Interviewer: The target is a DUF192 domain-containing protein from the DPANN group.

Target sequence: MKLNLEDKEYELKEVKGLWKVKGLMFSKKKNLIFDLKGRKELIHGLFVFFPLKLYFLDENYNILEKGELKPFGFYLPKVKAKWLVEVS

Starting binder: SEEIRKRLKELASELESLGAEKAERELGDDEEAKKEFYEALAEGIEKIEKNNDVELLERSISVMKQ

Predicted starting complex, target first:
């Protein structure tokens, strides 16, 4: 799917069937969107070897929070979100 | 070979120790977050060990230390 975030268009692949944010472990760079189901979840960068920009979105794709995830780092969002976008 | 298996176990132990130290330092009293982190770390290490990928464990340790 395509989303515009901060005046940049991203082509995003939806990750389905995952209960945790693991789509980039041992992976090369991909732009992903995850359904957080309105929850506040810790995002970890274990076995991700490149930095990620994070967008936490509501049901209408409005940005609720922005963050950055360093390789092998953590990000604890301050808000509940519907969608998480991870871009690199 | 038995030398590769021994090296993998040494590196896996080091990475788990480094990960535990990082989780305690950065996640503090958030026990659910620490549990999720430990589970993901163990899962990743298991995958690397199954592939006998010594270099990937070494790289992971290097990045974790940064």
């Amino acid at each position: 799917m395509k989303l515009n975030l901060e005046d940049k268009e991203y082509e995003l692949k939806e990750v389905k069937g995952l209960w945790k944010v693991k789509g980039l472990m041992f992976s090369k760079k991909k732009n992903l969107i995850f359904d957080l189901k309105g929850r506040k979840e810790l995002i970890h960068g274990l076995f991700v070897f490149f930095p990620l920009k994070l967008y936490f979105l509501d049901e209408n794709y409005n940005i609720l929070e922005k963050g950055e995830l360093k390789p092998f780092g953590f990000y604890l969002p301050k808000v509940k979100a519907k969608w998480l976008v991870e871009v690199s | 070979s038995e030398e590769i298996r021994k090296r993998l176990k040494e590196l896996a132990s080091e990475l788990e120790s480094l990960g535990a130290e990082k989780a305690e330092r950065e996640l503090g009293d958030d026990e659910e977050a620490k549990k999720e982190f430990y589970e993901a770390l163990a899962e990743g290490i298991e995958k690397i060990e199954k592939n006998n990928d010594v270099e990937l464990l070494e790289r992971s340790i290097s990045v974790m230390k940064q």

Designer: Every structure and outcome here is computed, so anything said about binding is a prediction rather than a measurement.

Interviewer: What comes of E43L/V63Q?

Designer: A predicted gain, making this variant the incumbent. The binder's Glu43 gives up a salt bridge to the target's Lys22, and leucine finds no steady partner. In helix 3, Gln63 keeps valine's contacts with the target's Phe49 and Phe72 but not Pro71. These contacts don't explain the improvement.

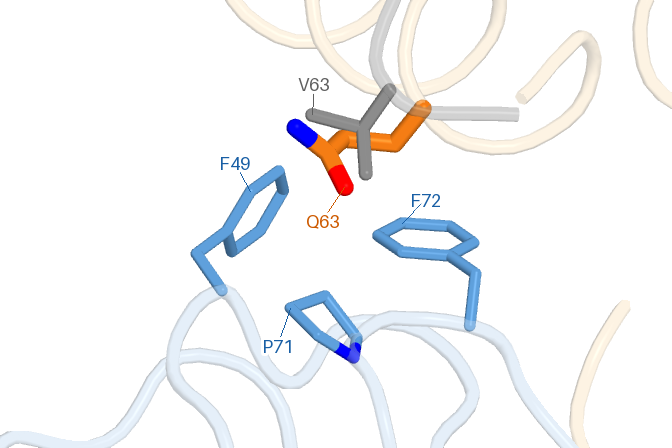
V63Q beside the target's Phe49, Pro71 and Phe72, with the old side chain gray, the new one orange and target residues blue. Only one of the repeated predictions is pictured each time, with dashes for its possible hydrogen bonds; the text counts only contacts that most of the models share.

Interviewer: And E36Y/F37W, in helix 2?

Designer: Another predicted gain, and both changes carry forward. Glu36 has no lasting contact, whereas tyrosine hydrogen-bonds to the backbone of the target's Lys20 and lies against Val21, Leu42 and His44. Trp37 retains phenylalanine's partners, Leu46 and Phe74, and adds Leu42, His44 and Gly73. The larger rings plausibly bury more surface, though neither is tested alone.

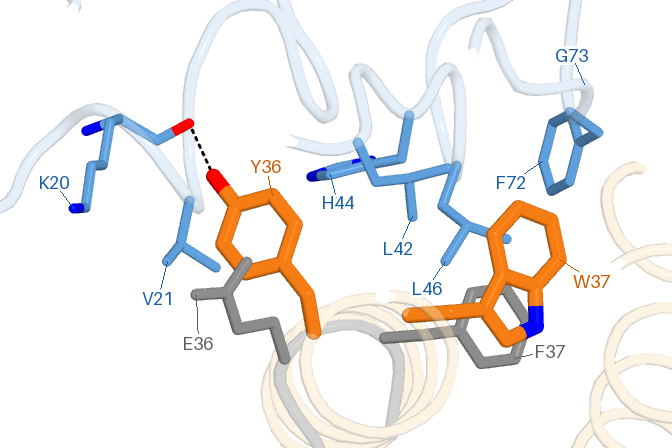
E36Y/F37W with the target's Lys20, Val21, Leu42, His44 and Leu46.

Interviewer: How does W37F/G44I fare?

Designer: It brings a large predicted loss, with no reliable placement of the binder. Phenylalanine shrinks the ring at 37, while isoleucine adds bulk where Gly44 only grazes the target's Met25, Phe26 and Phe47. Crowding is possible, but remains a guess.

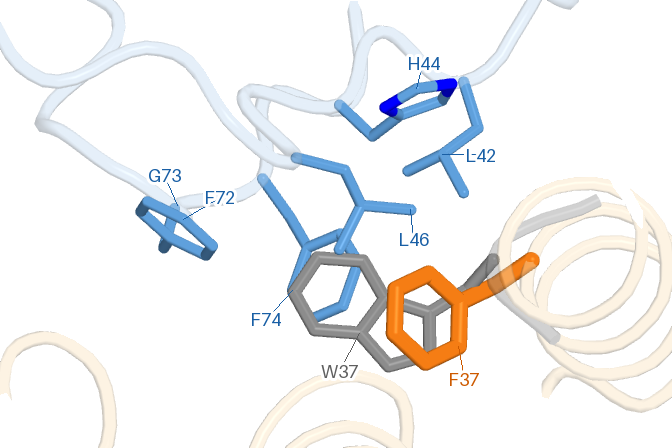
W37F with the target's Leu42, His44, Leu46 and Phe74.

Interviewer: What about L15V/W37Q/L56F?

Designer: The predicted loss is large. Val15 still meets the target's Phe47, and Phe56 adds that residue to leucine's partners, Phe26 and Phe49. Gln37, however, no longer reaches Leu42 or Gly73, and the binder's Ala33 also leaves Leu42. A polar amide may replace the broad indole poorly.

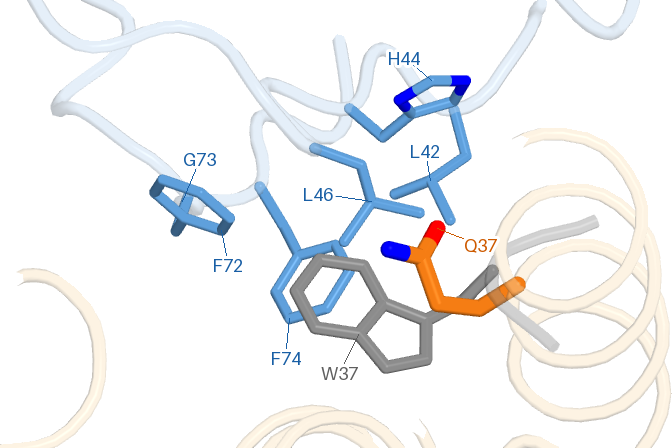
W37Q with the target's Leu42, His44, Leu46 and Phe74.

Interviewer: L41P/I45L?

Designer: A large predicted loss, leaving the binding arrangement uncertain. In the incumbent, Leu41 rests on the target's Leu46 and Phe47, while Ile45 just brushes Phe47. Proline lacks a backbone amide hydrogen and could disrupt helix 2, besides removing leucine's packing.

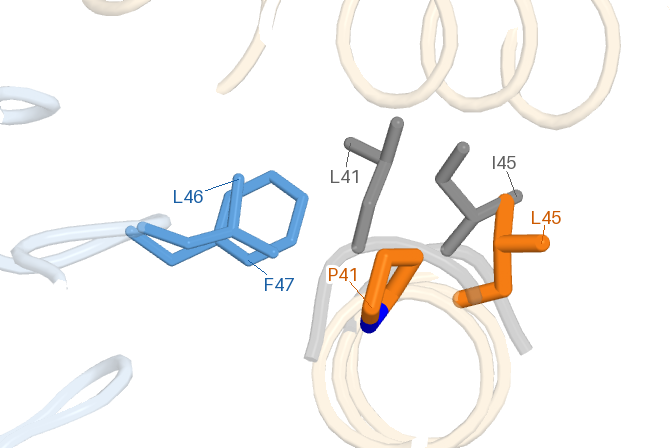
L41P/I45L with the target's Leu46 and Phe47.

Interviewer: What happens with L41F/L43T?

Designer: This too is a large predicted loss. Phe41 keeps the target's Leu46 but drops Phe47, Thr43 gives up leucine's faint touch on Val21, and the binder's Trp37 loses Leu42. I infer that position 41 may need leucine's shape as well as its hydrophobicity.

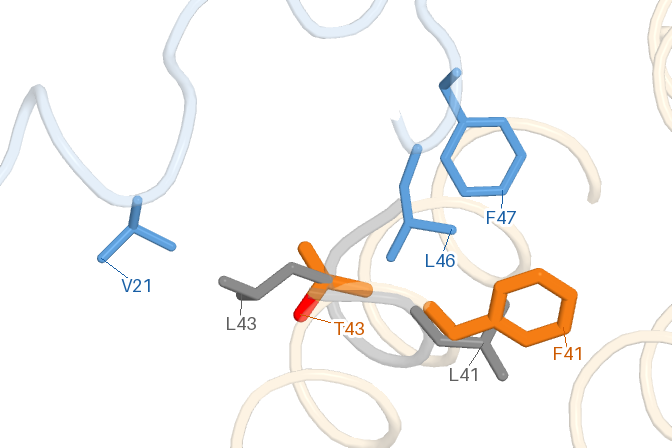
L41F/L43T with the target's Val21, Leu46 and Phe47.

Interviewer: And E26V/Q63R?

Designer: The result is a predicted loss. Val26, in helix 1, meets the target's Phe74 as glutamate does, and Arg63 matches glutamine's contacts in the incumbent, Pro71 and Phe72. The binder's Lys22 even gains a hydrogen bond to the Phe72 backbone, so the contacts leave the decline unexplained.

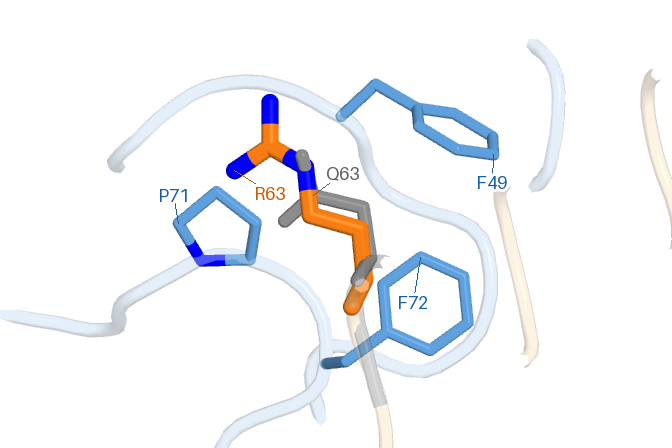
Q63R with the target's Phe49, Pro71 and Phe72.

Interviewer: Where does Y36E/W37F/G44L land?

Designer: At a large predicted loss. Glu36 forfeits tyrosine's hydrogen bond and nearly all its packing, and Phe37 holds only the target's Leu46 and Phe74. Leu44 reaches Val21, Leu24, Leu46 and Phe47, but the binder's Leu41 loses Phe47, and its Lys47 and Ile48 shift from Phe26 to Leu24. Bulk at 44 may push helix 2 out of position.

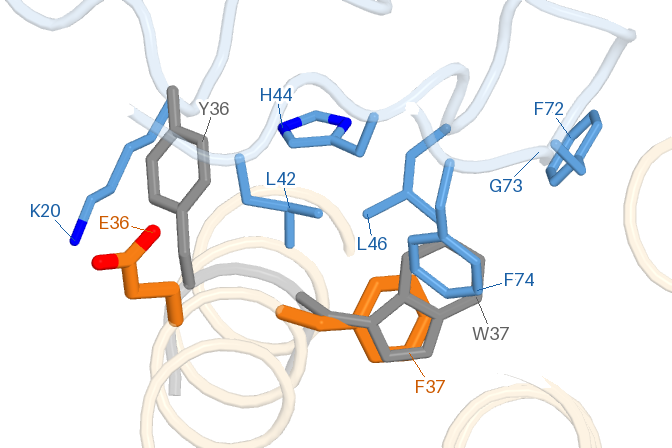
Y36E/W37F with the target's Lys20, Leu42, His44, Leu46 and Phe74.

Interviewer: What does K22R/I48F/Q63R do?

Designer: It produces a large predicted loss. Arg22 turns lysine's glancing contact into a hydrogen bond with the backbone of the target's Phe72. Phe48 keeps Phe26 and Phe47, and Arg63 keeps Pro71 and Phe72. Yet the binder's Trp37, Leu41 and Leu56 lose Leu42, Leu46 and Phe26 respectively, perhaps because the bigger side chains disturb the fit.

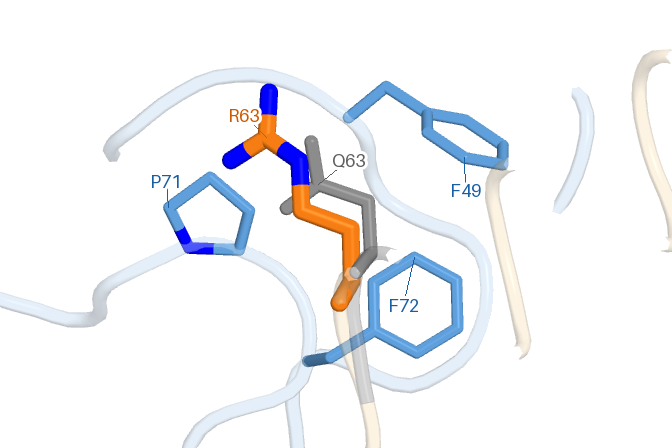
Q63R with the target's Phe49, Pro71 and Phe72.

Interviewer: And I48A/Q63R?

Designer: A predicted loss. Alanine is apparently too short to reach isoleucine's partners, the target's Phe26 and Phe47, and the binder's Trp37 slips off Leu42. Arg63 exchanges Pro71 for packing and a backbone hydrogen bond at Phe49, which seemingly doesn't compensate.

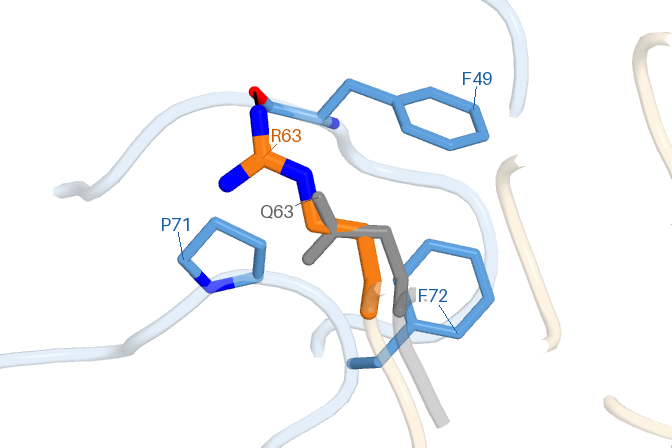
Q63R with the target's Phe49, Pro71 and Phe72.

Interviewer: How about Y36E/W37F/R59A?

Designer: That gives a predicted loss. Glu36 only skims the target's Leu42, Phe37 retains just Leu46, and Ala59 scarcely reaches Phe49, where arginine's long chain lies. The setback is smaller than when G44L accompanies the same pair, consistent with bulk at 44 being costly.

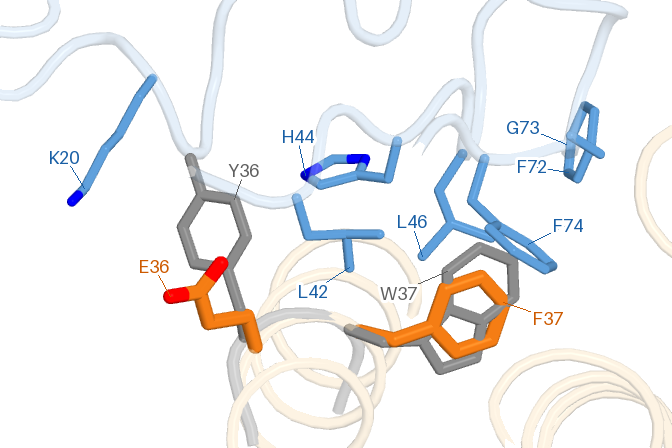
Y36E/W37F with the target's Lys20, Leu42, His44, Leu46 and Phe74.

Interviewer: What of E16K/E26D/Y36A?

Designer: With a predicted gain, it becomes the incumbent. Position 16 has no steady target contact either way, and Asp26 stays against the target's Phe74. Ala36 sheds tyrosine's hydrogen bond and most of its packing, while Trp37 loses Leu42. The contacts don't account for the gain, but they show Tyr36 is dispensable here.

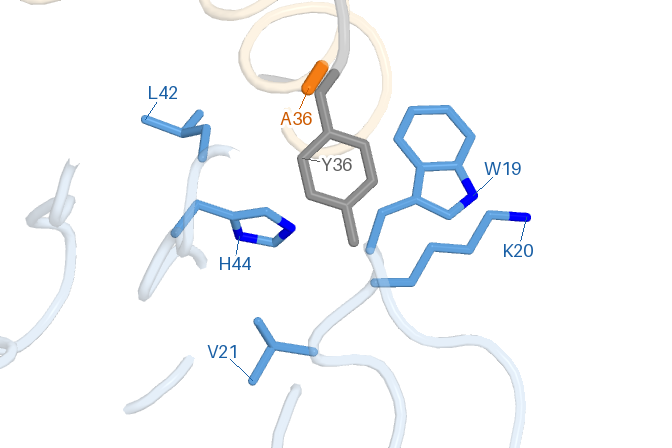
Y36A with the target's Lys20, Val21, Leu42 and His44.

Interviewer: K22F/W37L?

Designer: A large loss is predicted. Phe22 meets the target's Phe74 as lysine now does, but Leu37 keeps only Phe74, abandoning His44 and Leu46. The binder's Asp26 and Leu27 leave Phe74, while its Met64 gains Leu46 and Phe74. Leucine probably cannot span the patch tryptophan covers.

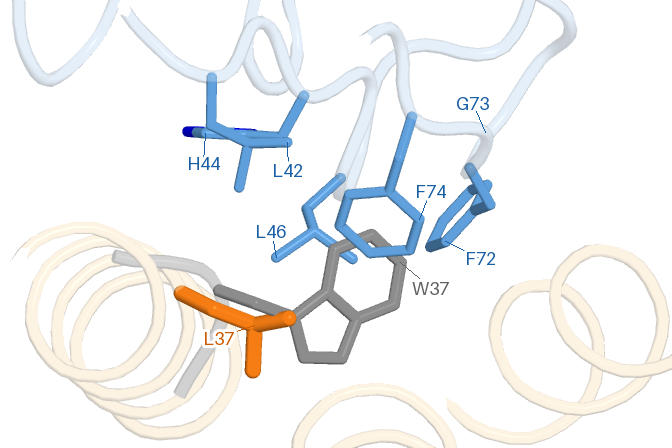
W37L with the target's His44, Leu46 and Phe74.

Interviewer: And D26E/L27Y/Q63L?

Designer: They add up to a predicted loss. Glu26 keeps the target's Phe74, Tyr27 trades Leu76 for Leu42, and Leu63 adds Phe49 and Pro71 to Phe72. Meanwhile the binder's Leu43 loses the target's Lys22, and Ser60 loses Phe47. Contacts shift both ways, with no clear cause for the decline.

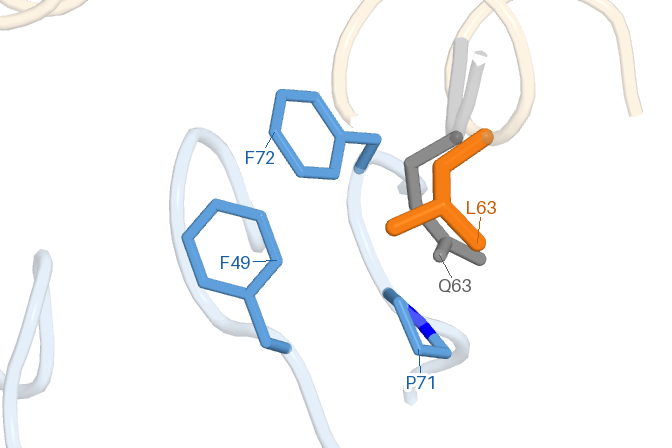
Q63L with the target's Phe49, Pro71 and Phe72.

Interviewer: How does L15V/K47I/L56N turn out?

Designer: As a predicted gain, so all three changes stay. Val15 preserves contact with the target's Phe47, and Asn56 keeps Phe26 but releases Phe49. Ile47 adds the target's Lys22 to Phe26, and the binder's Leu27 and Ala36 settle against Leu42. Isoleucine may suit Phe26 while removing a positive charge near the target's lysine, although its effect isn't isolated.

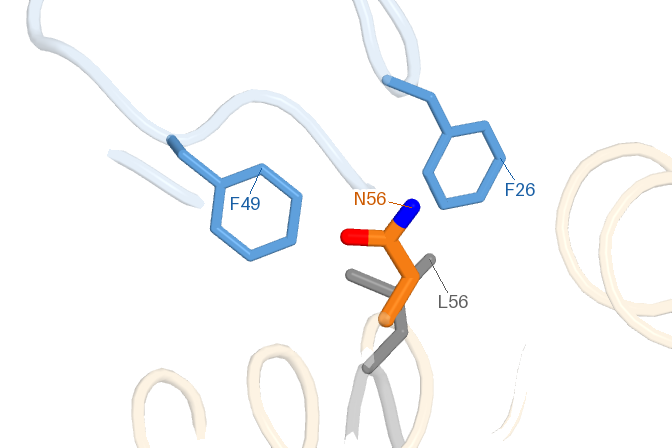
L56N with the target's Phe26 and Phe49.

Interviewer: And A33K/W37F/L43F?

Designer: They give a large predicted loss. Lys33 adds the target's Leu76 to Leu42, and Phe43 adds Met25 to Val21 and Lys22. But Phe37 keeps only Leu46, losing His44 and Phe74. The binder's Leu27 and Ala36 also leave Leu42, and its Glu39 leaves Val21. Again, the smaller ring may be responsible.

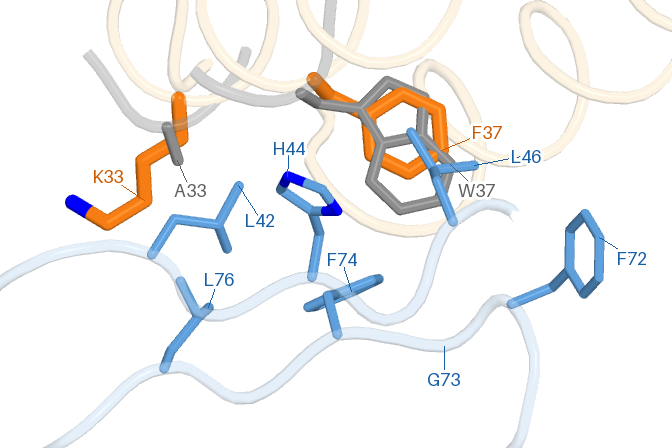
A33K/W37F with the target's Leu42, His44, Leu46, Phe74 and Leu76.

Interviewer: Which design is best overall?

Designer: The incumbent formed by L15V/K47I/L56N, a large predicted gain over the start, with a confidently modelled interface.

Final binder: SEEIRKRLKELASEVKSLGAEKAERDLGDDEEAKKAWYEALALGIEIIEKNNDVENLERSISQMKQ

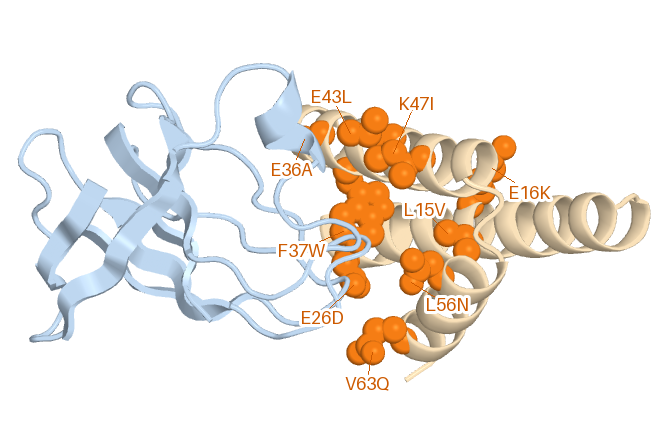
The final complex, with the target pale blue, the binder pale orange and side chains that differ from the start as orange spheres.

Interviewer: What does this target want from a binder?

Designer: The predictions favor covering its hydrophobic, phenylalanine-rich loops, with helix 2 central. They favor tryptophan at binder position 37, against the target's His44, Leu46 and Phe74; every variant replacing it loses, though always alongside other changes. They also favor aliphatic side chains: Leu41 against Leu46 and Phe47, Ile48 against Phe26 and Phe47, and Ile47 against Lys22 and Phe26.

Around that core, the binder's Val15 meets the target's Phe47, its Lys22, Asp26 and Leu27 meet Phe74, and its Arg59 meets Phe49. Its Ser60, Gln63 and Met64 surround Phe72, so polar residues can serve here, and alanine suffices at 36.

The predictions argue against bulk at 44, proline or phenylalanine at 41, alanine or phenylalanine at 48, and arginine or leucine at 63, each judged only in combination. They favor preserving the central packing over adding peripheral hydrogen bonds.